Nanobody substitutions against the Nekkelsvirus YopX protein

Target, YopX protein from Nekkelsvirus (possibly a single domain): MKKQVIILSTDSGDWEGMYINGKLIDEGHTLGEGNNKIYLLEQSEIHGFNSGDVEFKELTESDSENVANYGCMLDSISDYIDAYTS

Starting binder, a 120-residue nanobody: EVQLVESGGGLVQPGGSLRLSCTTSTSISSLRAVGWYRQAPGKQRELVASITSFDSTNYADSMKGRFTISRDNARNTVFLEMNNLTTEDTAVYYCNAVRILPGGIIIEYWGQGTQVTVSS

The predicted pose of the binder on its target:
Amino acid sequence: MKKQVIILSTDSGDWEGMYINGKLIDEGHTLGEGNNKIYLLEQSEIHGFNSGDVEFKELTESDSENVANYGCMLDSISDYIDAYTS
Amino acid sequence: EVQLVESGGGLVQPGGSLRLSCTTSTSISSLRAVGWYRQAPGKQRELVASITSFDSTNYADSMKGRFTISRDNARNTVFLEMNNLTTEDTAVYYCNAVRILPGGIIIEYWGQGTQVTVSS
């Protein structure tokens, strides 16, 4: 069964989180210190997904403001109320 | 309910250093973020530094290079190492913690604050 892998970023791009099957696995200013290819290769081996199946999405302005205010992303991607666009 | 207890504040000369500690009453790994805010008289409370449960750190621009946040999960403690202090760093420093509940509910907890005074 294919895992759903989403890299979700704030609207400014200042913070990112990786969600696997809707659950937050990692977060920070830039995942992989900006080296997305190496980061995704490493994570794909750890968590068992294909790096080509990763989706990149952006939070709404409202959800981005909350991340900036609290310094962390939500634990479940479904708790963002219609929060991202593909 | 999470209790946060700060310690390590005090009087220090300009150029000096202090280390603040914030001990949590629950496992710190169950808190999504723990950090430090400060408030000087007549000013708004401002972020100093925070660290998430994934060890990602966030620093206010003016604190970069001088302050270091870290955590010790075994001791349920977050540390703020403050170096090269100036009189402008004089403030009450508050520990803050964030817990996230199902449904995306964000709960904040605040400590009582610890006074840091930088004066010759």
């Amino acid at each position: 069964m294919k895992k759903q892998v989403i890299i979700l970023s704030t609207d400014s791009g200042d913070w990112e989180g990786m969600y696997i099957n809707g659950k937050l696995i990692d977060e920070g200013h830039t995942l992989g210190e900006g080296n997305n290819k190496i980061y995704l290769l490493e994570q794909s081996e750890i968590h068992g997904f294909n790096s080509g199946d990763v989706e990149f999405k952006e939070l709404t302005e409202s959800d981005s403001e909350n991340v900036a205010n609290y310094g962390c992303m939500l634990d479940s991607i479904s708790d963002y109320i219609d929060a991202y666009t593909s | 309910e999470v209790q946060l207890v700060e310690s390590g504040g005090g009087l220090v000369q300009p150029g000096g250093s202090l280390r603040l500690s914030c001990t949590t009453s629950t496992s710190i790994s169950s808190l999504r973020a723990v950090g430090w805010y400060r408030q000087a008289p007549g000013k708004q409370r401002e972020l100093v530094a925070s660290i998430t449960s994934f060890d990602s750190t966030n620093y206010a621009d003016s604190m970069k290079g001088r302050f270091t946040i870290s955590r010790d999960n075994a001791r349920n403690t977050v540390f703020l190492e403050m170096n090269n202090l100036t009189t402008e760093d004089t403030a009450v420093y508050y520990c803050n913690a964030v817990r996230i509940l199902p449904g995306g509910i964000i709960i904040e907890y605040w400590g009582q604050g610890t006074q840091v005074t930088v004066s010759s």

The site comprised a target strand (Leu24 to Gly28), loop residues Trp15, His29 and Gly71 to Asp75, and helical residues Asn69, Tyr70 and Asp79. Numbering is sequential along each chain, not an antibody scheme.

In the starting binder, Arg32 of CDR1 formed salt bridges with target Glu27 and Asp75. Thr52, Phe54 and Ser56 of CDR2 lay against the strand, while CDR3 covered target Tyr70, Leu74 and Asp79. All structures and binding outcomes here were computed, not measured. Each step applied substitutions to the best binder so far, called the template.

Step 1. Carrying p.Ala33Pro/p.Pro102Val/p.Glu108Gln, the modelled complex appeared far less stable than the template's. Pro33 added target Tyr70 and Gly71 to alanine's Cys72 contact, but binder Arg32 lost its packing on Cys72. Val102 made no lasting contact, and Gln108 stayed on target Tyr70. Moving a proline from CDR3 to CDR1 may have disturbed both loops, though the contacts alone did not explain such a drop.

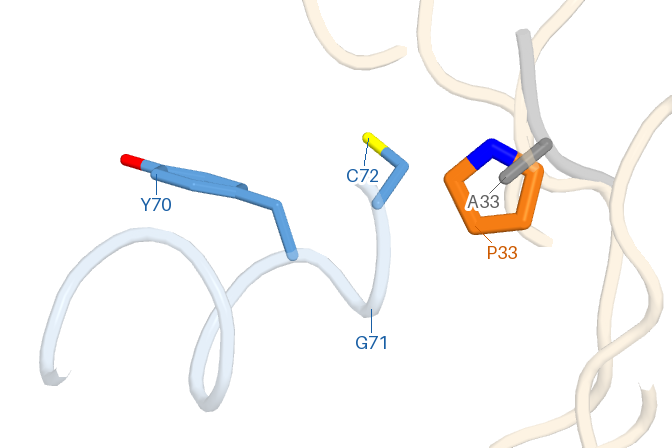
Position 33 in p.Ala33Pro beside target Tyr70, Gly71 and Cys72, with the old side chain gray, the new one orange and the target blue. The close-ups each come from a single predicted structure, whose polar contacts are dashed; the text goes by what most predictions agree on, which may be fewer bonds.

Step 2. The p.Arg32Lys/p.Val98Phe/p.Pro102Ile mutant was predicted to bind far less avidly than the template. It could not be docked reliably, so only the old contacts offered clues. Besides its salt bridges, Arg32 had touched target Cys72 and hydrogen-bonded to the Met73 backbone, a network that lysine's single amine might not span. Phenylalanine could also have crowded Cys72.

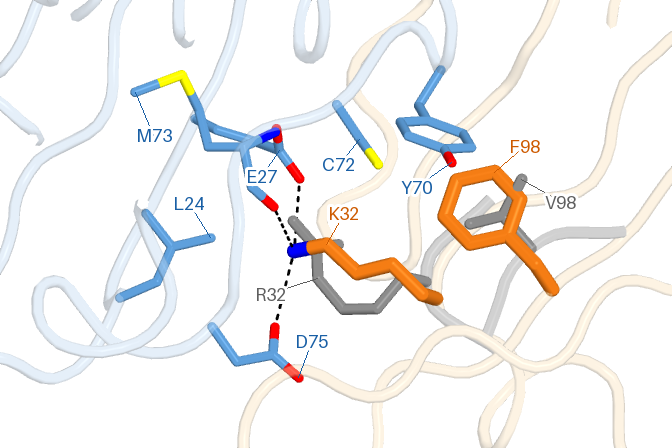
Substitutions p.Arg32Lys/p.Val98Phe with target Glu27, Tyr70, Cys72 and Asp75.

Step 3. Once the binder acquired p.Thr52His/p.Ser56Asn/p.Glu108Ile, the complex was expected to be much less stable. Its geometry was uncertain. Thr52 had rested on target Glu27, and Ser56 had bonded to that residue's backbone, so a bulky ring at 52 may have pushed CDR2 off the strand.

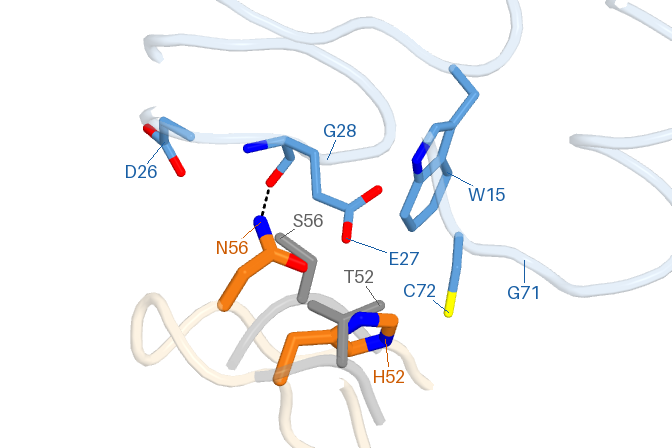
Substitutions p.Thr52His/p.Ser56Asn with target Trp15, Glu27 and Cys72.

Step 4. With p.Gly103Asn/p.Gly104Leu/p.Glu108Leu, predicted affinity decreased sharply relative to the template. No dependable binding mode emerged. Both CDR3 glycines had made backbone hydrogen bonds to target Asp79, and glycine allows turns that other residues may strain.

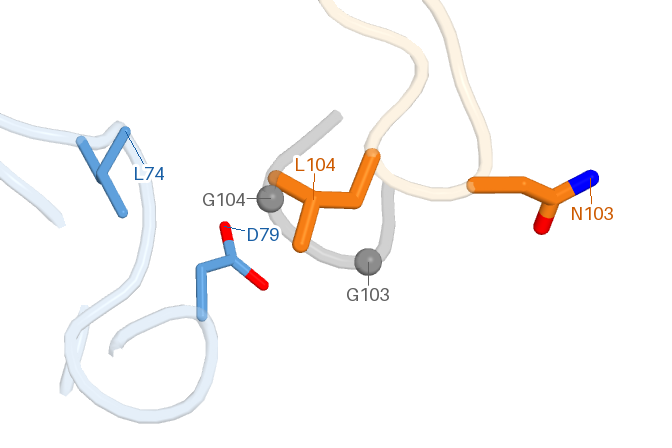
Substitutions p.Gly103Asn/p.Gly104Leu with target Leu74 and Asp79.

Step 5. The affinity prediction for p.Phe54Tyr/p.Ile100Val/p.Gly104Asn was a steep decline from the template. The binder's placement was unresolved. Phe54 had covered target Leu24 through Glu27, where an added hydroxyl might fit poorly. Valine also shortened the CDR3 side chain that had met target Leu74 and Asp75.

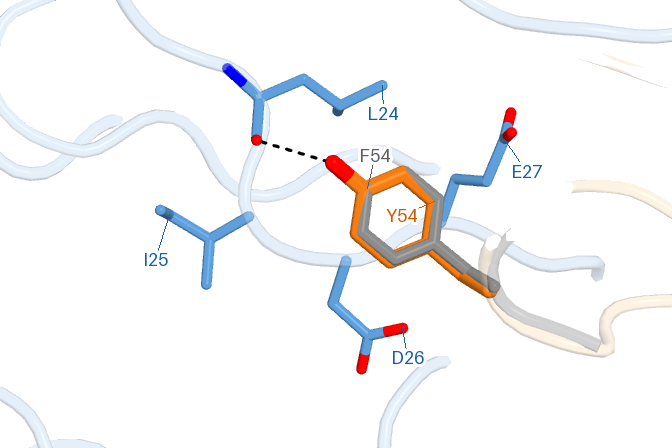
Substitution p.Phe54Tyr with target Leu24 to Glu27.

Step 6. Computed binding strength for p.Arg32Lys/p.Phe54Met/p.Gly103Arg seemed far lower than for the template. There was no trustworthy complex to inspect. All three loops changed at contact points, including Arg32's charged network and Phe54's flat ring, which flexible methionine might imitate poorly.

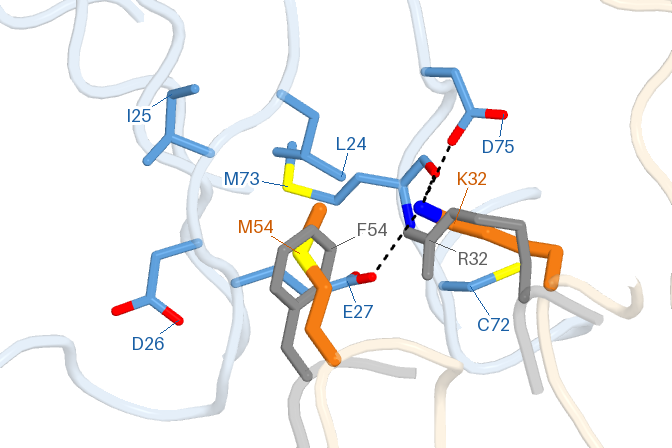
Substitutions p.Arg32Lys/p.Phe54Met with target Leu24 to Glu27 and Asp75.

Step 7. With p.Ser56His/p.Ile100Arg/p.Glu108Leu, the predicted complex appeared much less stable than the template's. Docking was inconclusive. Ser56 had lain on target Trp15, Ile100 on Leu74 and Asp75, and Glu108 on Tyr70. Arginine might have paired with Asp75, but at the possible cost of hydrophobic contact with Leu74.

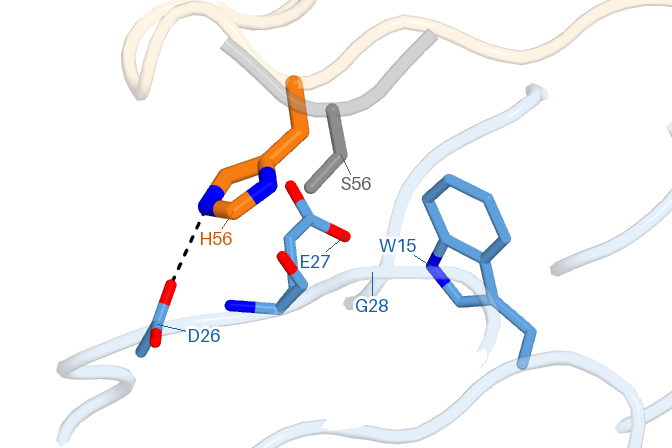
Substitution p.Ser56His with target Trp15 and Asp26 to Gly28.

Step 8. The p.Phe54Tyr/p.Gly104Ser/p.Glu108Tyr mutant was expected to bind much less avidly than the template. It found no convincing position. As in step 5, tyrosine on the target strand came with loss of the glycine beside target Asp79, so their effects could not be separated.

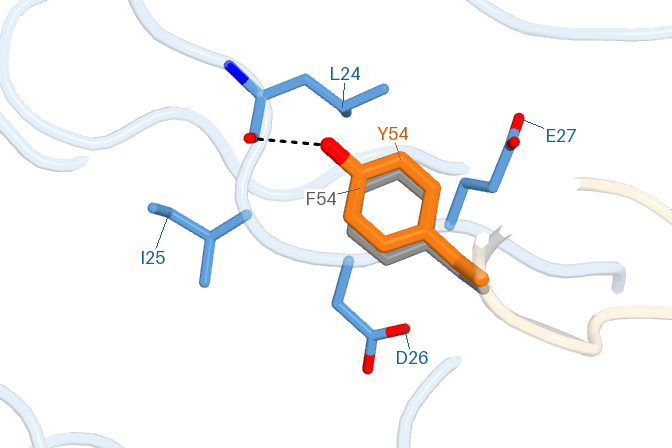
Substitution p.Phe54Tyr against the target strand, Leu24 to Glu27.

Step 9. Given p.Arg32His/p.Gly104Ser/p.Ile106Val, the complex was predicted to be far less stable. Its arrangement remained doubtful. Histidine, shorter and mostly neutral, probably could not bridge target Glu27 and Asp75. Valine also offered less surface where Ile106 had touched target Tyr70 and Leu74.

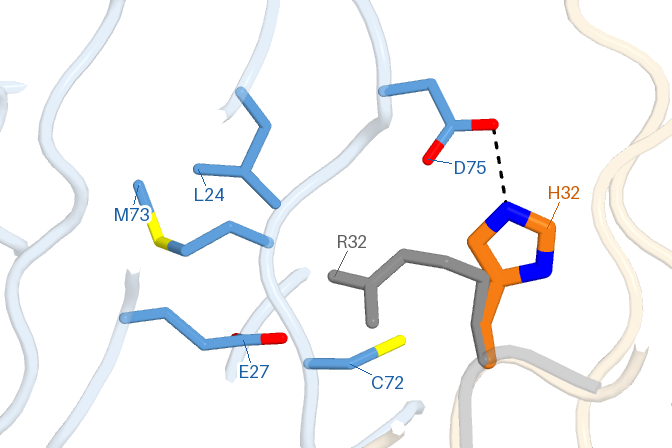
Substitution p.Arg32His with target Glu27, Cys72, Met73 and Asp75.

Step 10. For p.Phe54Val/p.Thr57Ser/p.Glu108Arg, modelled affinity decreased relative to the template. Val54 kept target Asp26 and Glu27 but lost Leu24 and Ile25, and binder Ile106 lost target Leu74. Ser57, like threonine, only grazed target Trp15 and His29. New hydrogen bonds linked binder Arg108, Ser50 and Thr52 to target Asn69, Gly71 and Glu27, respectively, but apparently did not offset the lost hydrophobic packing.

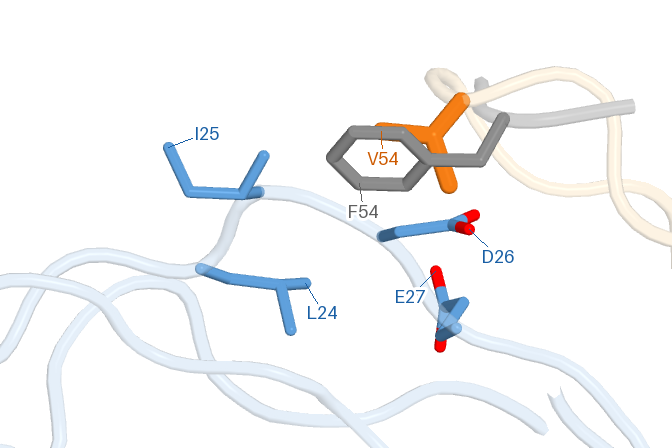
Substitution p.Phe54Val with target Leu24 to Glu27.

Step 11. The affinity prediction for p.Ser56Lys/p.Gly103Pro/p.Glu108Gln was an improvement, and this variant became the template. Lys56 kept serine's contacts, added packing on target Glu27 and Gly28, and formed a salt bridge with Asp26. Gln108 stayed on target Tyr70, while binder positions 103 and 104 both lost their bonds to Asp79. The Ser50 and Thr52 bonds of step 10 reappeared. Wider coverage of the strand was a plausible cause, though no substitution was tested alone.

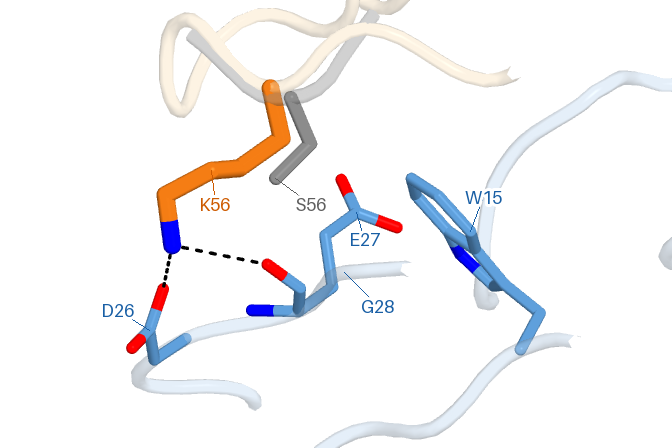
Substitution p.Ser56Lys with target Trp15 and Asp26 to Gly28.

Step 12. Predicted binding strength for p.Phe54Met/p.Lys56Glu/p.Ile106Asp seemed far below the new template's. No reliable structure resulted. Glu56 reversed the charge facing target Asp26, Asp106 put a carboxylate where isoleucine had met target Tyr70 and Leu74, and the ring at 54 was gone. Any of these could have hurt.

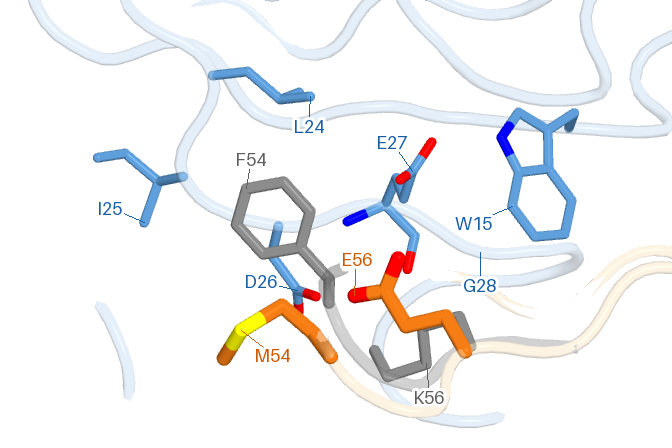
Substitutions p.Phe54Met/p.Lys56Glu, overlaid on the template's pose, with target Trp15 and Leu24 to Gly28.

Step 13. Carrying p.Ala33Val/p.Asn58Asp/p.Ile106Leu, the modelled complex appeared less stable than the template's. Val33 and Leu106 retained their predecessors' partners. Asp58 still bonded to target His29, but lost asparagine's packing on Trp15 and its bond to the Gly71 backbone, perhaps because a carboxylate cannot donate a hydrogen bond. Binder Tyr37, Ser50 and Thr52 also lost hydrogen bonds, although Gly104 regained its bond to target Asp79.

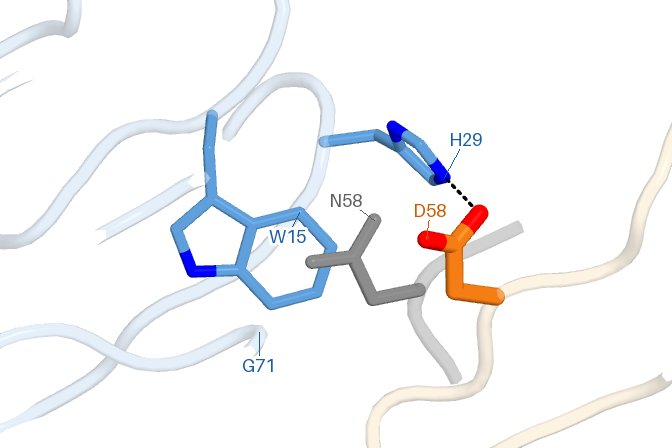
Substitution p.Asn58Asp with target Trp15, His29 and Gly71.

Step 14. The p.Arg32Ser/p.Thr52Leu/p.Phe54Asn mutant was predicted to bind far less avidly than the template. It could not be placed with certainty. All three original residues had met target Glu27, and the replacements removed a positive charge, a hydrogen-bonding hydroxyl and an aromatic ring together.

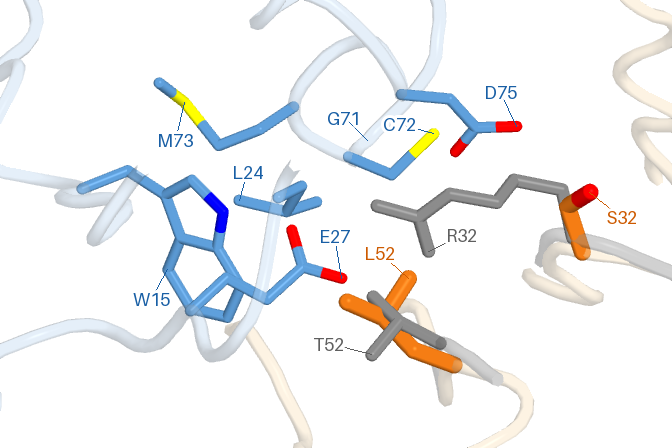
Substitutions p.Arg32Ser/p.Thr52Leu, overlaid on the template's pose, with target Glu27, Cys72 and Asp75.

Step 15. After p.Arg32Lys/p.Phe54His/p.Tyr59Phe, the complex was expected to be much less stable. The binding mode was unclear. Tyr59 had bonded to target His29 through its backbone, which phenylalanine preserves. Likelier causes were lysine between the target's acids or polar histidine beside its Leu24 and Ile25.

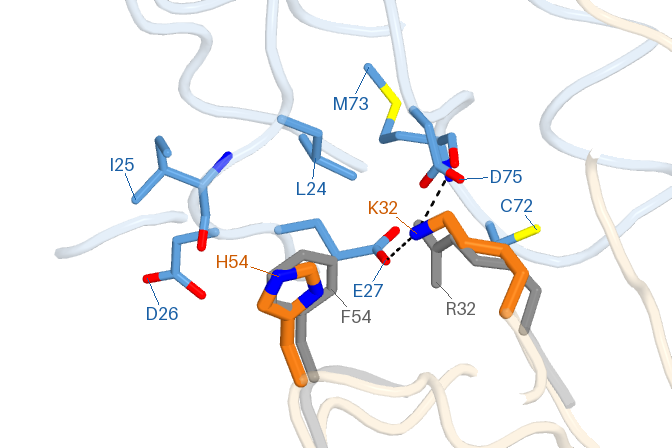
Substitutions p.Arg32Lys/p.Phe54His with target Leu24 to Glu27 and Asp75.

Step 16. With p.Arg32Lys/p.Thr52Ser/p.Ile106Glu, computed affinity fell far below the template's. No credible orientation emerged. Besides the loss of Arg32, serine lacked the methyl group that may have helped Thr52 pack on target Glu27 and Cys72, and glutamate brought charge to hydrophobic Tyr70 and Leu74.

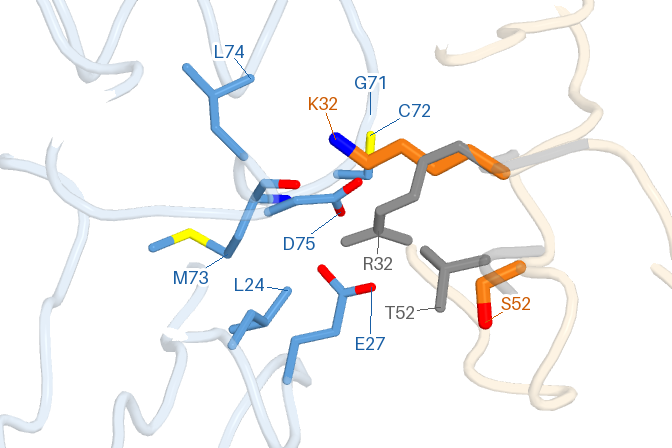
Substitutions p.Arg32Lys/p.Thr52Ser, overlaid on the template's pose, with target Glu27, Cys72 and Asp75.

Step 17. The affinity prediction for p.Arg32Tyr/p.Lys56His/p.Tyr59Thr was a large decline from the template. The model settled on no clear complex. Replacing both cations probably removed the salt bridges to target Asp26, Glu27 and Asp75, while threonine altered the residue whose backbone had met His29.

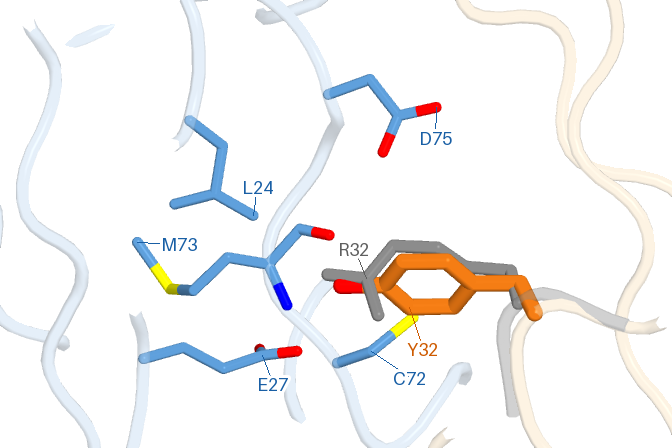
Substitution p.Arg32Tyr, overlaid on the template's pose, with target Glu27, Met73 and Asp75.

Step 18. Predicted binding strength for p.Ala33Val/p.Lys56Val/p.Val98Leu seemed higher than for the template, and the variant was kept. Val56 gave up the salt bridge to target Asp26 and the bond to the Glu27 backbone, but packed on Trp15, Glu27, Gly28 and His29. Leu98 reached target Tyr70, which valine had only brushed, and Val33 stayed on Cys72. Binder Thr57 and Gly104 gained hydrogen bonds while Tyr37, Ser50 and Tyr59 lost theirs. Better nonpolar packing may have outweighed the lost charge pair.

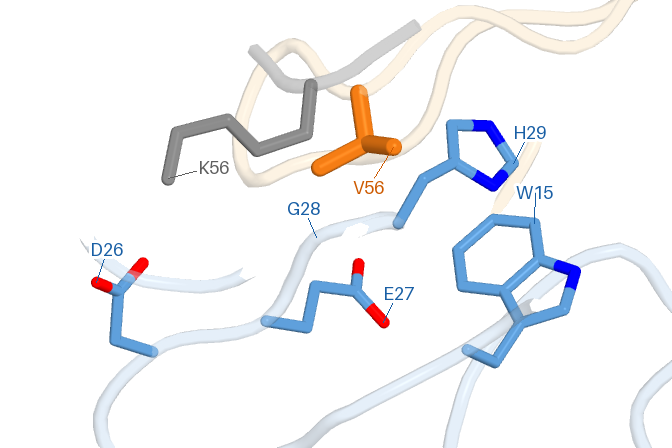
Substitution p.Lys56Val with target Trp15 and Asp26 to His29.

The step 18 variant was the best overall, with a confidently modelled interface and predicted binding far better than the start. It carried p.Ala33Val/p.Ser56Val/p.Val98Leu/p.Gly103Pro/p.Glu108Gln.

Final binder: EVQLVESGGGLVQPGGSLRLSCTTSTSISSLRVVGWYRQAPGKQRELVASITSFDVTNYADSMKGRFTISRDNARNTVFLEMNNLTTEDTAVYYCNALRILPPGIIIQYWGQGTQVTVSS

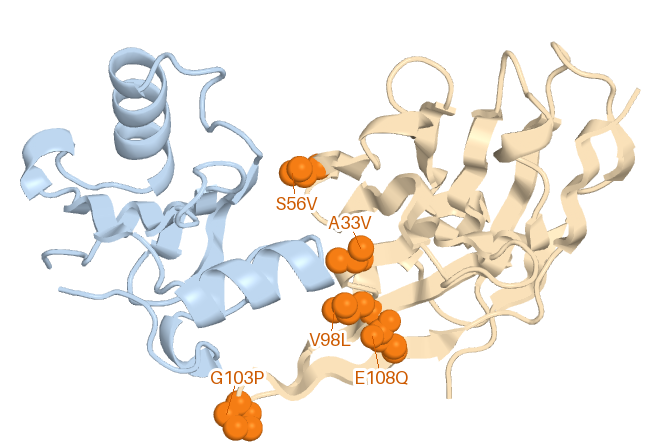
The whole final complex, target pale blue and binder pale orange, with side chains that differ from the start as orange spheres.

Because substitutions always came in threes, preferences at single positions remained inferences. The predictions favored a binder with arginine at 32 to bridge target Glu27 and Asp75, phenylalanine at 54 along the strand, and compact threonine at 52 on Glu27. At 56, valine or lysine covering target Trp15 through to Gly28 was favored, and a charge was not required.

They also favored aliphatic side chains around the target's Tyr70 to Asp75 stretch: alanine or valine at 33, leucine at 98, and isoleucine at 100 and 106. Gly104 beside target Asp79 and Asn58 on Trp15 were best left alone, whereas 103 tolerated proline. The predictions argued against replacing Arg32 or Phe54, even conservatively, and against introducing acidic residues at 56, 58 or 106.